Interviewer: The starting design is a nanobody against bacterial translation initiation factor IF-1.

Target: MAREDDGLRGTVIEQLPQALYRVSLDSGHVITAHGTGDIRRNFVRILVGDRVVVRVSPLDVTRGRIVERLR

Nanobody: EVQLLESGGGLVQAGDSLRLSCAASGRTSSVATLGWFRQAPGKEREFVAAIILIFDMIYYADSVKGRFTISRDNAKNTVYLQMNSLKPEDTAIYYCAAVLPGGGAGKSGEDAVSYWGQGTQVTVSS

In silico complex, binder last:
Amino acid sequence: MAREDDGLRGTVIEQLPQALYRVSLDSGHVITAHGTGDIRRNFVRILVGDRVVVRVSPLDVTRGRIVERLR
Amino acid sequence: EVQLLESGGGLVQAGDSLRLSCAASGRTSSVATLGWFRQAPGKEREFVAAIILIFDMIYYADSVKGRFTISRDNAKNTVYLQMNSLKPEDTAIYYCAAVLPGGGAGKSGEDAVSYWGQGTQVTVSS
């Protein structure tokens, strides 16, 4: 049974211009994600190798937003 | 070449429930997201709900959250929209929508959709 989005875990594999990041999800899918307001407001740096939680866009599954940095 | 066929629309009273179905056929293995949009008279199509199939993840528009539930039946390539506590504001033509991987790149709202169904009318009287 499908579940409401509580985020997908992945690893940042590349930092891109304009605060975008390439993230390899634990599923093996690779997406392009950006930081959200909470991450930006708290001045959280996201580096290659960081574990993150991403909410994927339902209208473009190659895109998402990073909602949490794990370590 | 994905075909989408909606069913289940009708005329109901405020507070009632309806269940919409969308049967997908054709090259359905290429579909990343199945979902629902709606269009009220004089308005643009707006997103209602979706399932990202490869992640089995569900999304809702704020206006329907808590009242509508999207689900799927993998055996039938069918997506359902259970609509509870219907309001007159929910009156619209409801469209099933399919989005291919990368199909919505750089696009938003209805422009991101790759295939549409023909729509099913839902009318909620007060």

Numbering is sequential along each chain. How does it sit?

Designer: The structures and outcomes here are computed predictions, with no measured binding behind them. The binder's CDR2 forms backbone hydrogen bonds with target Arg3 and Asp5, while its Phe55 rests among target Leu8, Leu25, His29 and Val56. CDR1, CDR3 and the framework help cover the target loop carrying Pro58, Leu59 and Val61.

Interviewer: Binder Ile58 touches target Ala2 and Arg3, and its backbone bonds to Arg3 and Asp5. Is p.Ile58Leu likely to make the binder stickier?

Designer: No, likely unchanged, so the start remains the current lead. Leucine adds contact with target Glu4 and keeps the backbone bonds, which may matter more than where the side chain branches.

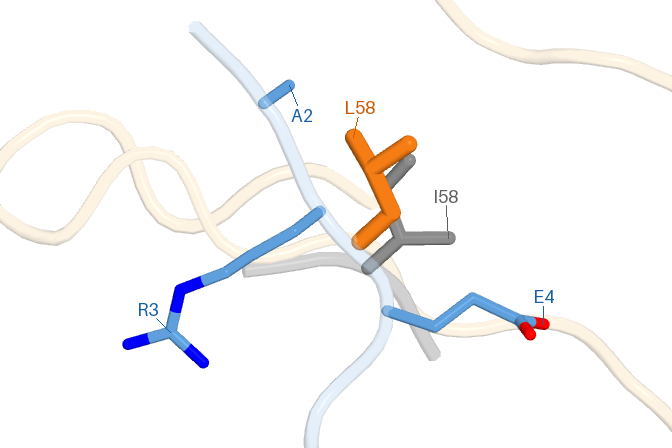
The p.Ile58Leu substitution beside target Ala2, Arg3 and Glu4, with the old side chain gray, the new orange and the target blue. The close-ups each come from a single predicted structure, whose polar contacts are dashed; the text counts only contacts that most of the models share.

Interviewer: In CDR3, Gly109 grazes target Leu59. Does p.Gly109Ser raise predicted binding?

Designer: It doesn't; binding is flat. Serine also just grazes that leucine.

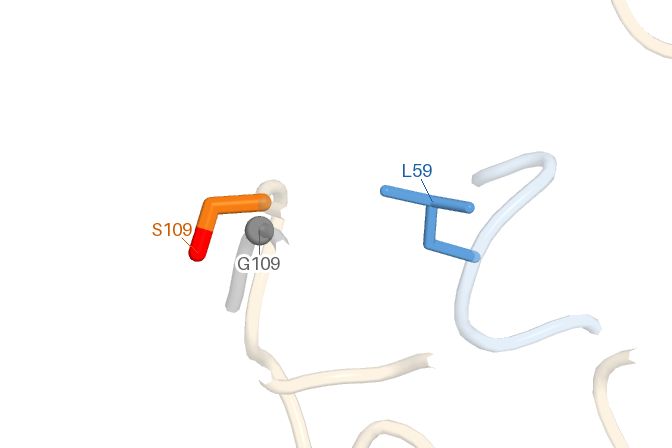
The p.Gly109Ser substitution near target Leu59.

Interviewer: Binder Met57 lies against target Asp5, Gly7 and Leu8. True or false: p.Met57Leu weakens predicted binding.

Designer: False, it strengthens it, and this becomes the current lead. Leucine trades target Gly7 for Arg3, keeping Asp5 and Leu8. It is hydrophobic like methionine but less flexible, so it may settle more readily.

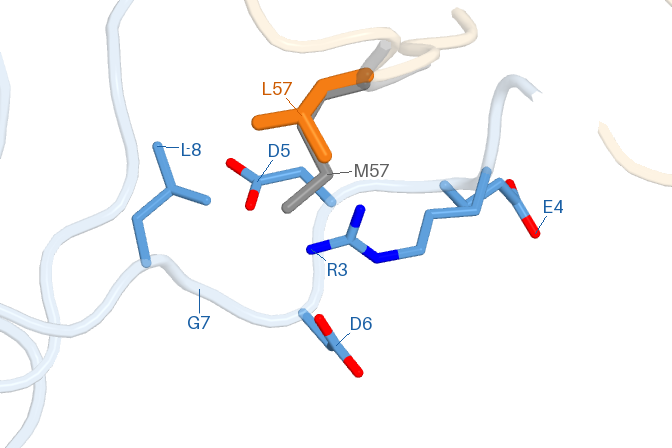
The p.Met57Leu substitution along target Arg3 through Leu8.

Interviewer: Binder Asp56 meets target Ala2 and Arg3's backbone, Leu57 meets Arg3, Asp5 and Leu8, and Val99 meets Leu59. Would p.Asp56Asn, p.Leu57Asn and p.Val99Thr together bind better or worse?

Designer: Far worse than the current lead, by prediction, with no reliable placement on the target. Making two leucine-facing side chains more polar could be costly, but the substitutions can't be separated.

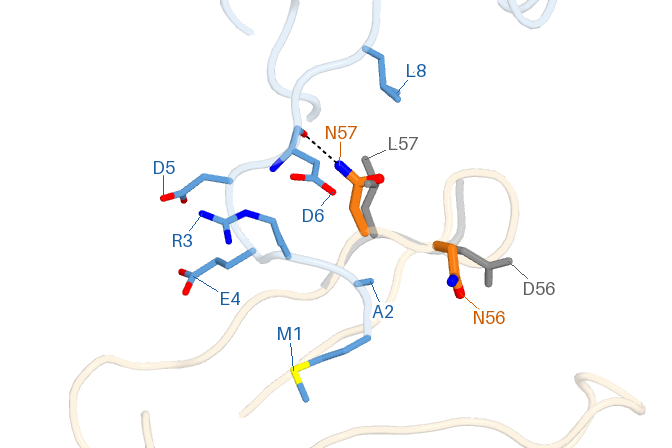
The p.Leu57Asn and p.Asp56Asn substitutions near target Met1 through Asp6 and Leu8.

Interviewer: Binder Gly102 skims target Asp60 and Thr62, and Ser108 has no steady partner. Are p.Gly102Arg and p.Ser108Thr, with p.Asp56Glu beside target Ala2, likely to make it stickier?

Designer: No, likely unchanged. The longer Glu56 reaches target Met1 and hydrogen-bonds to its backbone, Arg102 leans on target Thr62, and Thr108 stays free. Extra contacts need not bring a gain.

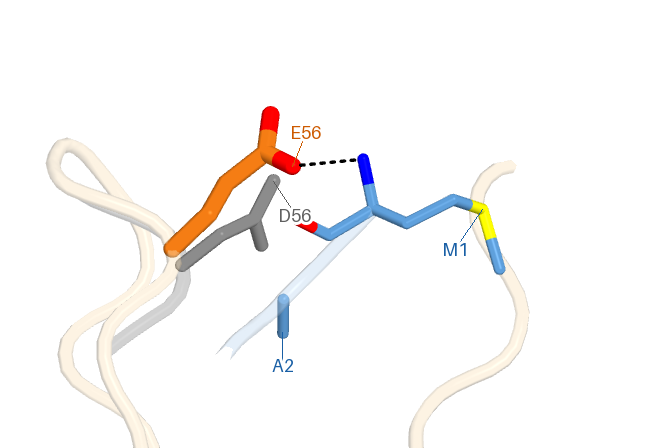
The p.Asp56Glu substitution beside target Met1 and Ala2.

Interviewer: Binder Leu34 and Asp111 lack steady contacts, and Gly102 only skims the target. Say whether p.Leu34Met, p.Gly102Ser and p.Asp111Ser raise predicted binding.

Designer: They don't; it stays level. All three remain marginal or out of contact, and binder Phe37 loses target Leu59 without evident net cost.

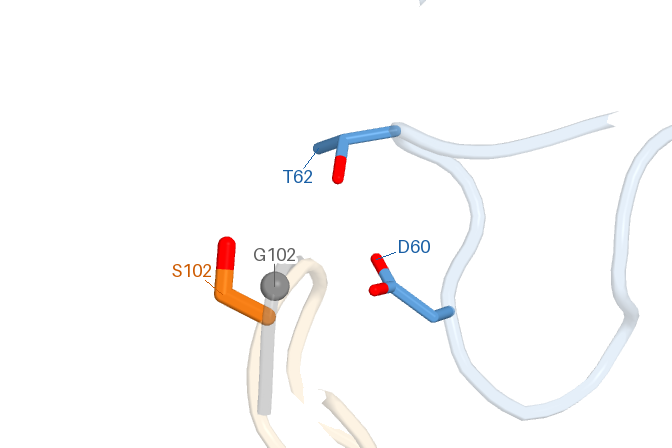
The p.Gly102Ser substitution near target Asp60 and Thr62.

Interviewer: Binder Asp56 and Ile58 hold the target's N-terminal stretch, while Ala105 brushes its Asp60. True or false: p.Asp56Gly, p.Ile58Thr and p.Ala105Ser make a weaker binder.

Designer: True, it is predicted to be weaker, and its position is uncertain. Glycine may loosen the paired backbone, and threonine offers less hydrophobic surface, though neither effect is isolated.

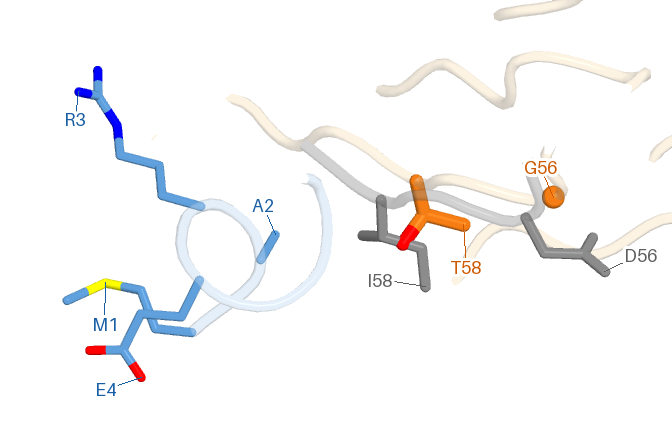
The p.Ile58Thr and p.Asp56Gly substitutions beside target Met1 through Glu4.

Interviewer: Binder Tyr59 touches target Asp5 and Pro58, hydrogen-bonding to Asp5 and Val56's backbone. Would p.Tyr59Val, with p.Asp56Glu and p.Ile58Leu along the target's N-terminus, bind better or worse?

Designer: Far better in the prediction, making this the current lead. Val59 keeps only target Pro58, which binder Phe47 now joins. Glu56 bonds to target Met1's backbone, and Leu58 adds Glu4. Binder Ile52 loses target Val61, and Ile54 shifts from His29 to Val61. The smaller valine may let the surfaces reseat. The other two substitutions appeared in neutral variants, but valine is never tried alone, so credit goes to the trio.

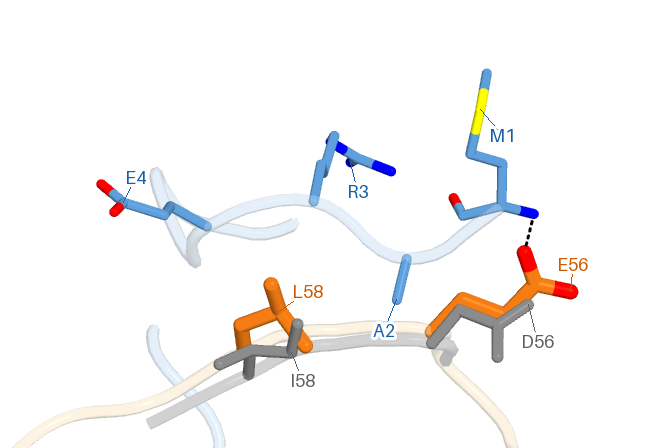
The p.Ile58Leu and p.Asp56Glu substitutions beside target Met1 through Glu4.

Interviewer: Binder Ile54 now touches target Val61, Leu57 touches Arg3, Asp5 and Leu8, and Gly104 skims Leu59 and Asp60. Are p.Ile54Val, p.Leu57Phe and p.Gly104Asn likely to make it stickier?

Designer: No, likely much less sticky. Val54 loses target Val61 and merely brushes His29. Phe57 adds target Gly7, while Asn104 bonds to Leu59's backbone and touches Asp60. Lost packing or an oversized ring might outweigh those additions.

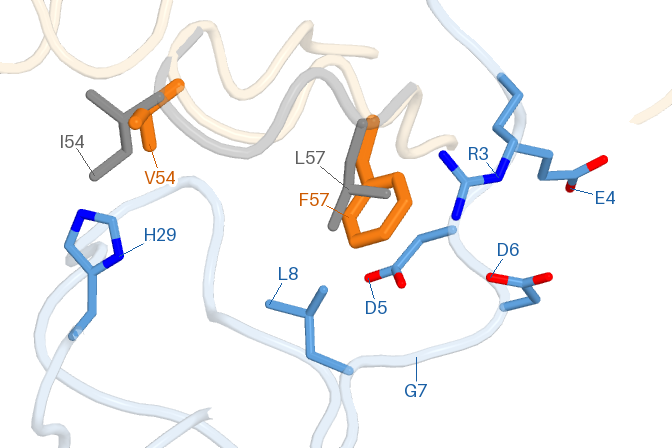
The p.Leu57Phe and p.Ile54Val substitutions near target Arg3 through Leu8 and His29.

Interviewer: Binder Ser114 has no lasting target contact. Does p.Ser114Asp raise predicted binding?

Designer: It doesn't; binding is flat. The new charge finds no partner on the target either.

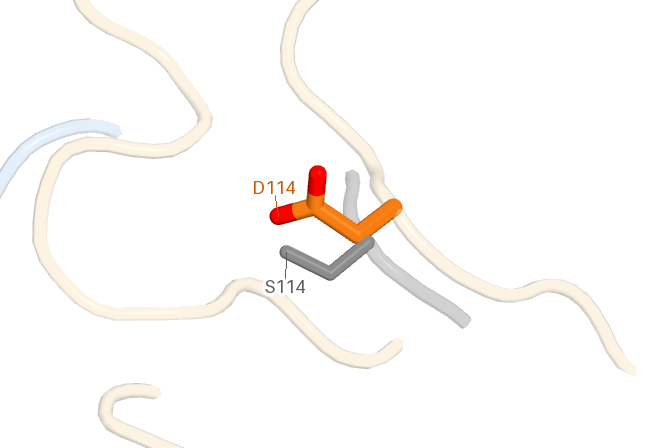
The p.Ser114Asp substitution, with no target residue close enough to draw.

Interviewer: Binder Leu58 lies along target Ala2, Arg3 and Glu4. True or false: p.Leu58Trp weakens predicted binding.

Designer: True, and greatly. Tryptophan keeps the same neighbors and backbone bonds, so the contacts don't explain it. Its bulk may fit poorly where leucine and isoleucine are comfortable.

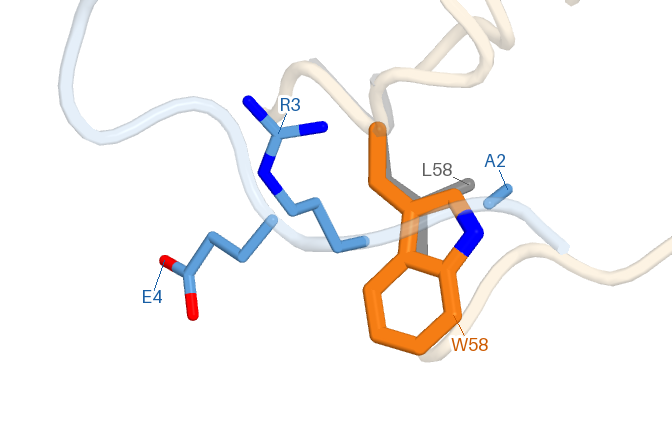
The p.Leu58Trp substitution beside target Ala2, Arg3 and Glu4.

Interviewer: Binder Phe55 occupies the patch around target Leu8 and Leu25, Val99 touches target Leu59, and Gly103 is free. Would p.Phe55Ile, p.Val99Asp and p.Gly103Pro bind better or worse?

Designer: Far worse is the prediction, with no dependable pose. Isoleucine could underfill the patch, aspartate puts charge by a leucine, and proline constrains CDR3. Any could contribute.

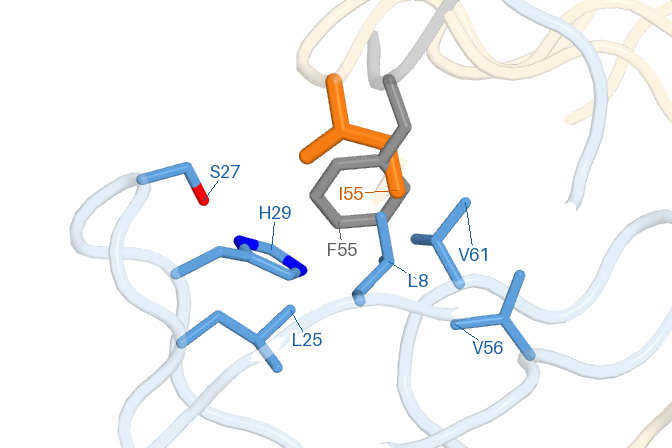
The p.Phe55Ile substitution among target Leu8, Leu25, His29 and Val56.

Interviewer: Binder Val59 rests on target Pro58. Is p.Val59Ile, with p.Phe55Asn in that patch and p.Val99Asn by target Leu59, likely to make it stickier?

Designer: No, likely far less sticky, again without a trustworthy pose. Two amides replace hydrophobic groups at largely greasy sites, a plausible cause that leaves Ile59's own effect unknown.

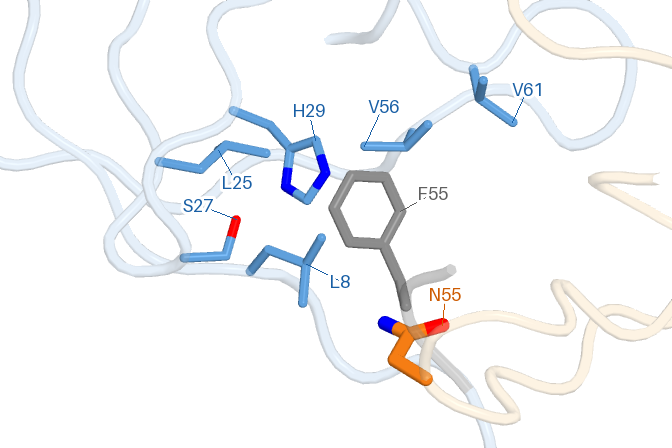
The p.Phe55Asn substitution, overlaid on the current lead's pose, among target Leu8, Leu25, His29 and Val56.

Interviewer: Binder Leu57 spans target Arg3, Asp5 and Leu8. Say whether p.Leu57Ile raises predicted binding.

Designer: It doesn't; it lowers it. Isoleucine loses target Arg3, which methionine also missed. Branching nearer the backbone apparently gives the wrong shape, despite equal size.

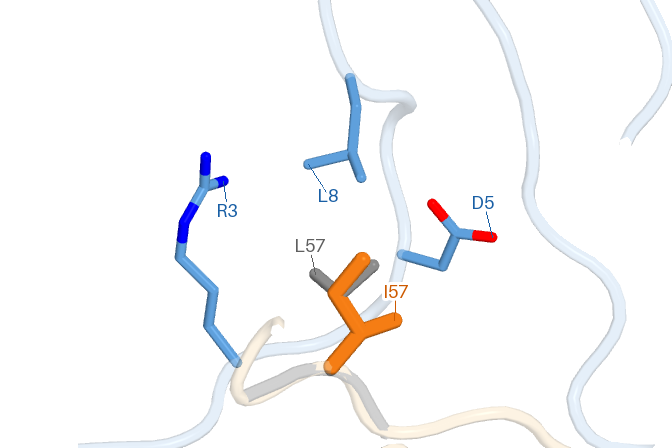
The p.Leu57Ile substitution beside target Arg3, Asp5 and Leu8.

Interviewer: Binder Thr33 touches target Pro58 and bonds to its backbone, Ile52 meets Val56 and Pro58, and Glu56 holds Met1 through Arg3. True or false: p.Thr33Gly, p.Ile52Thr and p.Glu56Lys weaken predicted binding.

Designer: True, by a wide margin, and no convincing pose emerges. The variant removes a hydroxyl, trims hydrophobic packing and reverses a charge near the target's N-terminus, so blame can't be assigned.

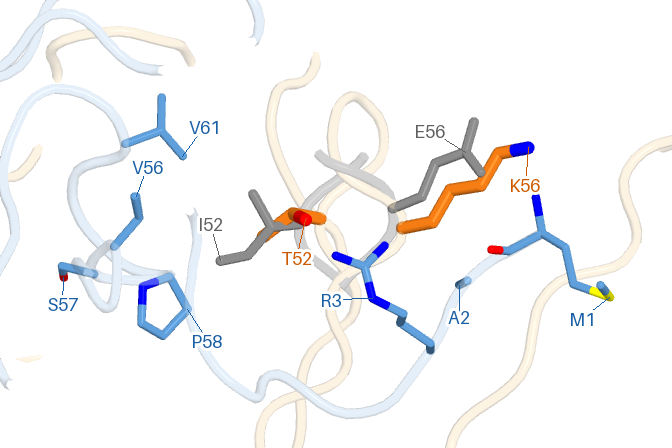
The p.Ile52Thr and p.Glu56Lys substitutions, overlaid on the current lead's pose, near target Met1 through Arg3, Val56 and Pro58.

Interviewer: Binder Phe55 sits in its patch, Val99 meets target Leu59, and Gly104 skims that loop. Would p.Phe55Tyr, p.Val99Ser and p.Gly104Ser bind better or worse?

Designer: Worse than the current lead, in the model. Tyr55 and Ser99 keep their partners. Ser104 bonds to target Leu59's backbone and binder Val113 joins that leucine, but binder Phe47 loses target Pro58. Hydroxyls at hydrophobic sites may cost more than the new bond repays.

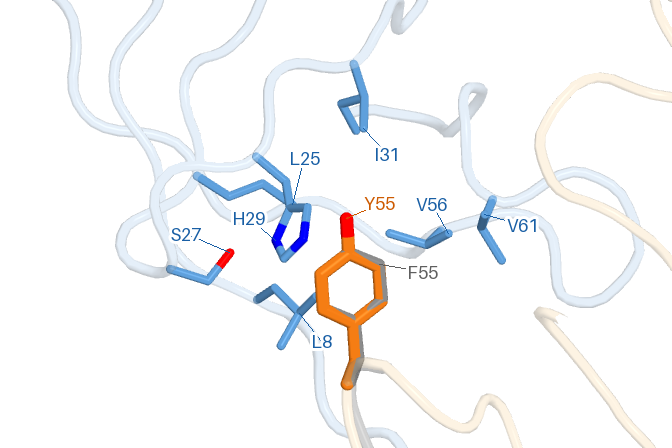
The p.Phe55Tyr substitution among target Leu8, Leu25, His29 and Val56.

Interviewer: Which design comes out best?

Designer: The one carrying p.Asp56Glu, p.Met57Leu, p.Ile58Leu and p.Tyr59Val. It is predicted to bind far better than the start, with moderate confidence in its interface.

Final sequence: EVQLLESGGGLVQAGDSLRLSCAASGRTSSVATLGWFRQAPGKEREFVAAIILIFELLVYADSVKGRFTISRDNAKNTVYLQMNSLKPEDTAIYYCAAVLPGGGAGKSGEDAVSYWGQGTQVTVSS

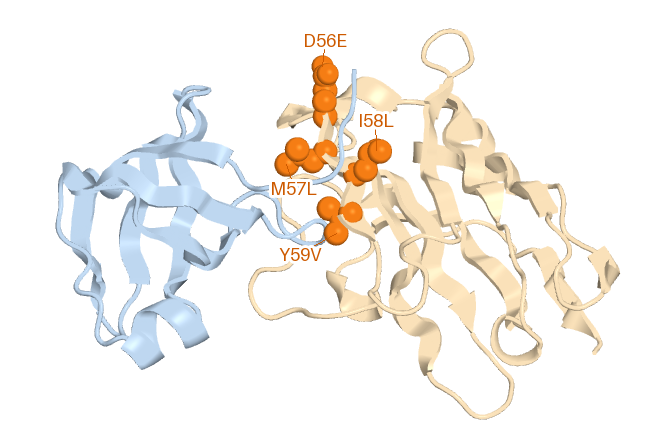
The final complex, target pale blue and binder pale orange, with side chains differing from the start as orange spheres.

Interviewer: What does this target want from a binder?

Designer: The predictions favor a CDR2 whose backbone pairs with target Arg3 and Asp5, with leucine at binder position 57 and a medium aliphatic side chain at 58. Glu56 and the compact Val59 do well together with Leu58. They also favor keeping binder Phe55 in its hydrophobic patch, Thr33 and Ile52 on target Pro58, Ile54 on target Val61, and Val99 on target Leu59, though that evidence comes from combined substitutions. They argue against isoleucine at binder position 57, tryptophan at 58 and, less directly, polar replacements at the hydrophobic contacts. Changes at the fringe of CDR3 show no predicted gain.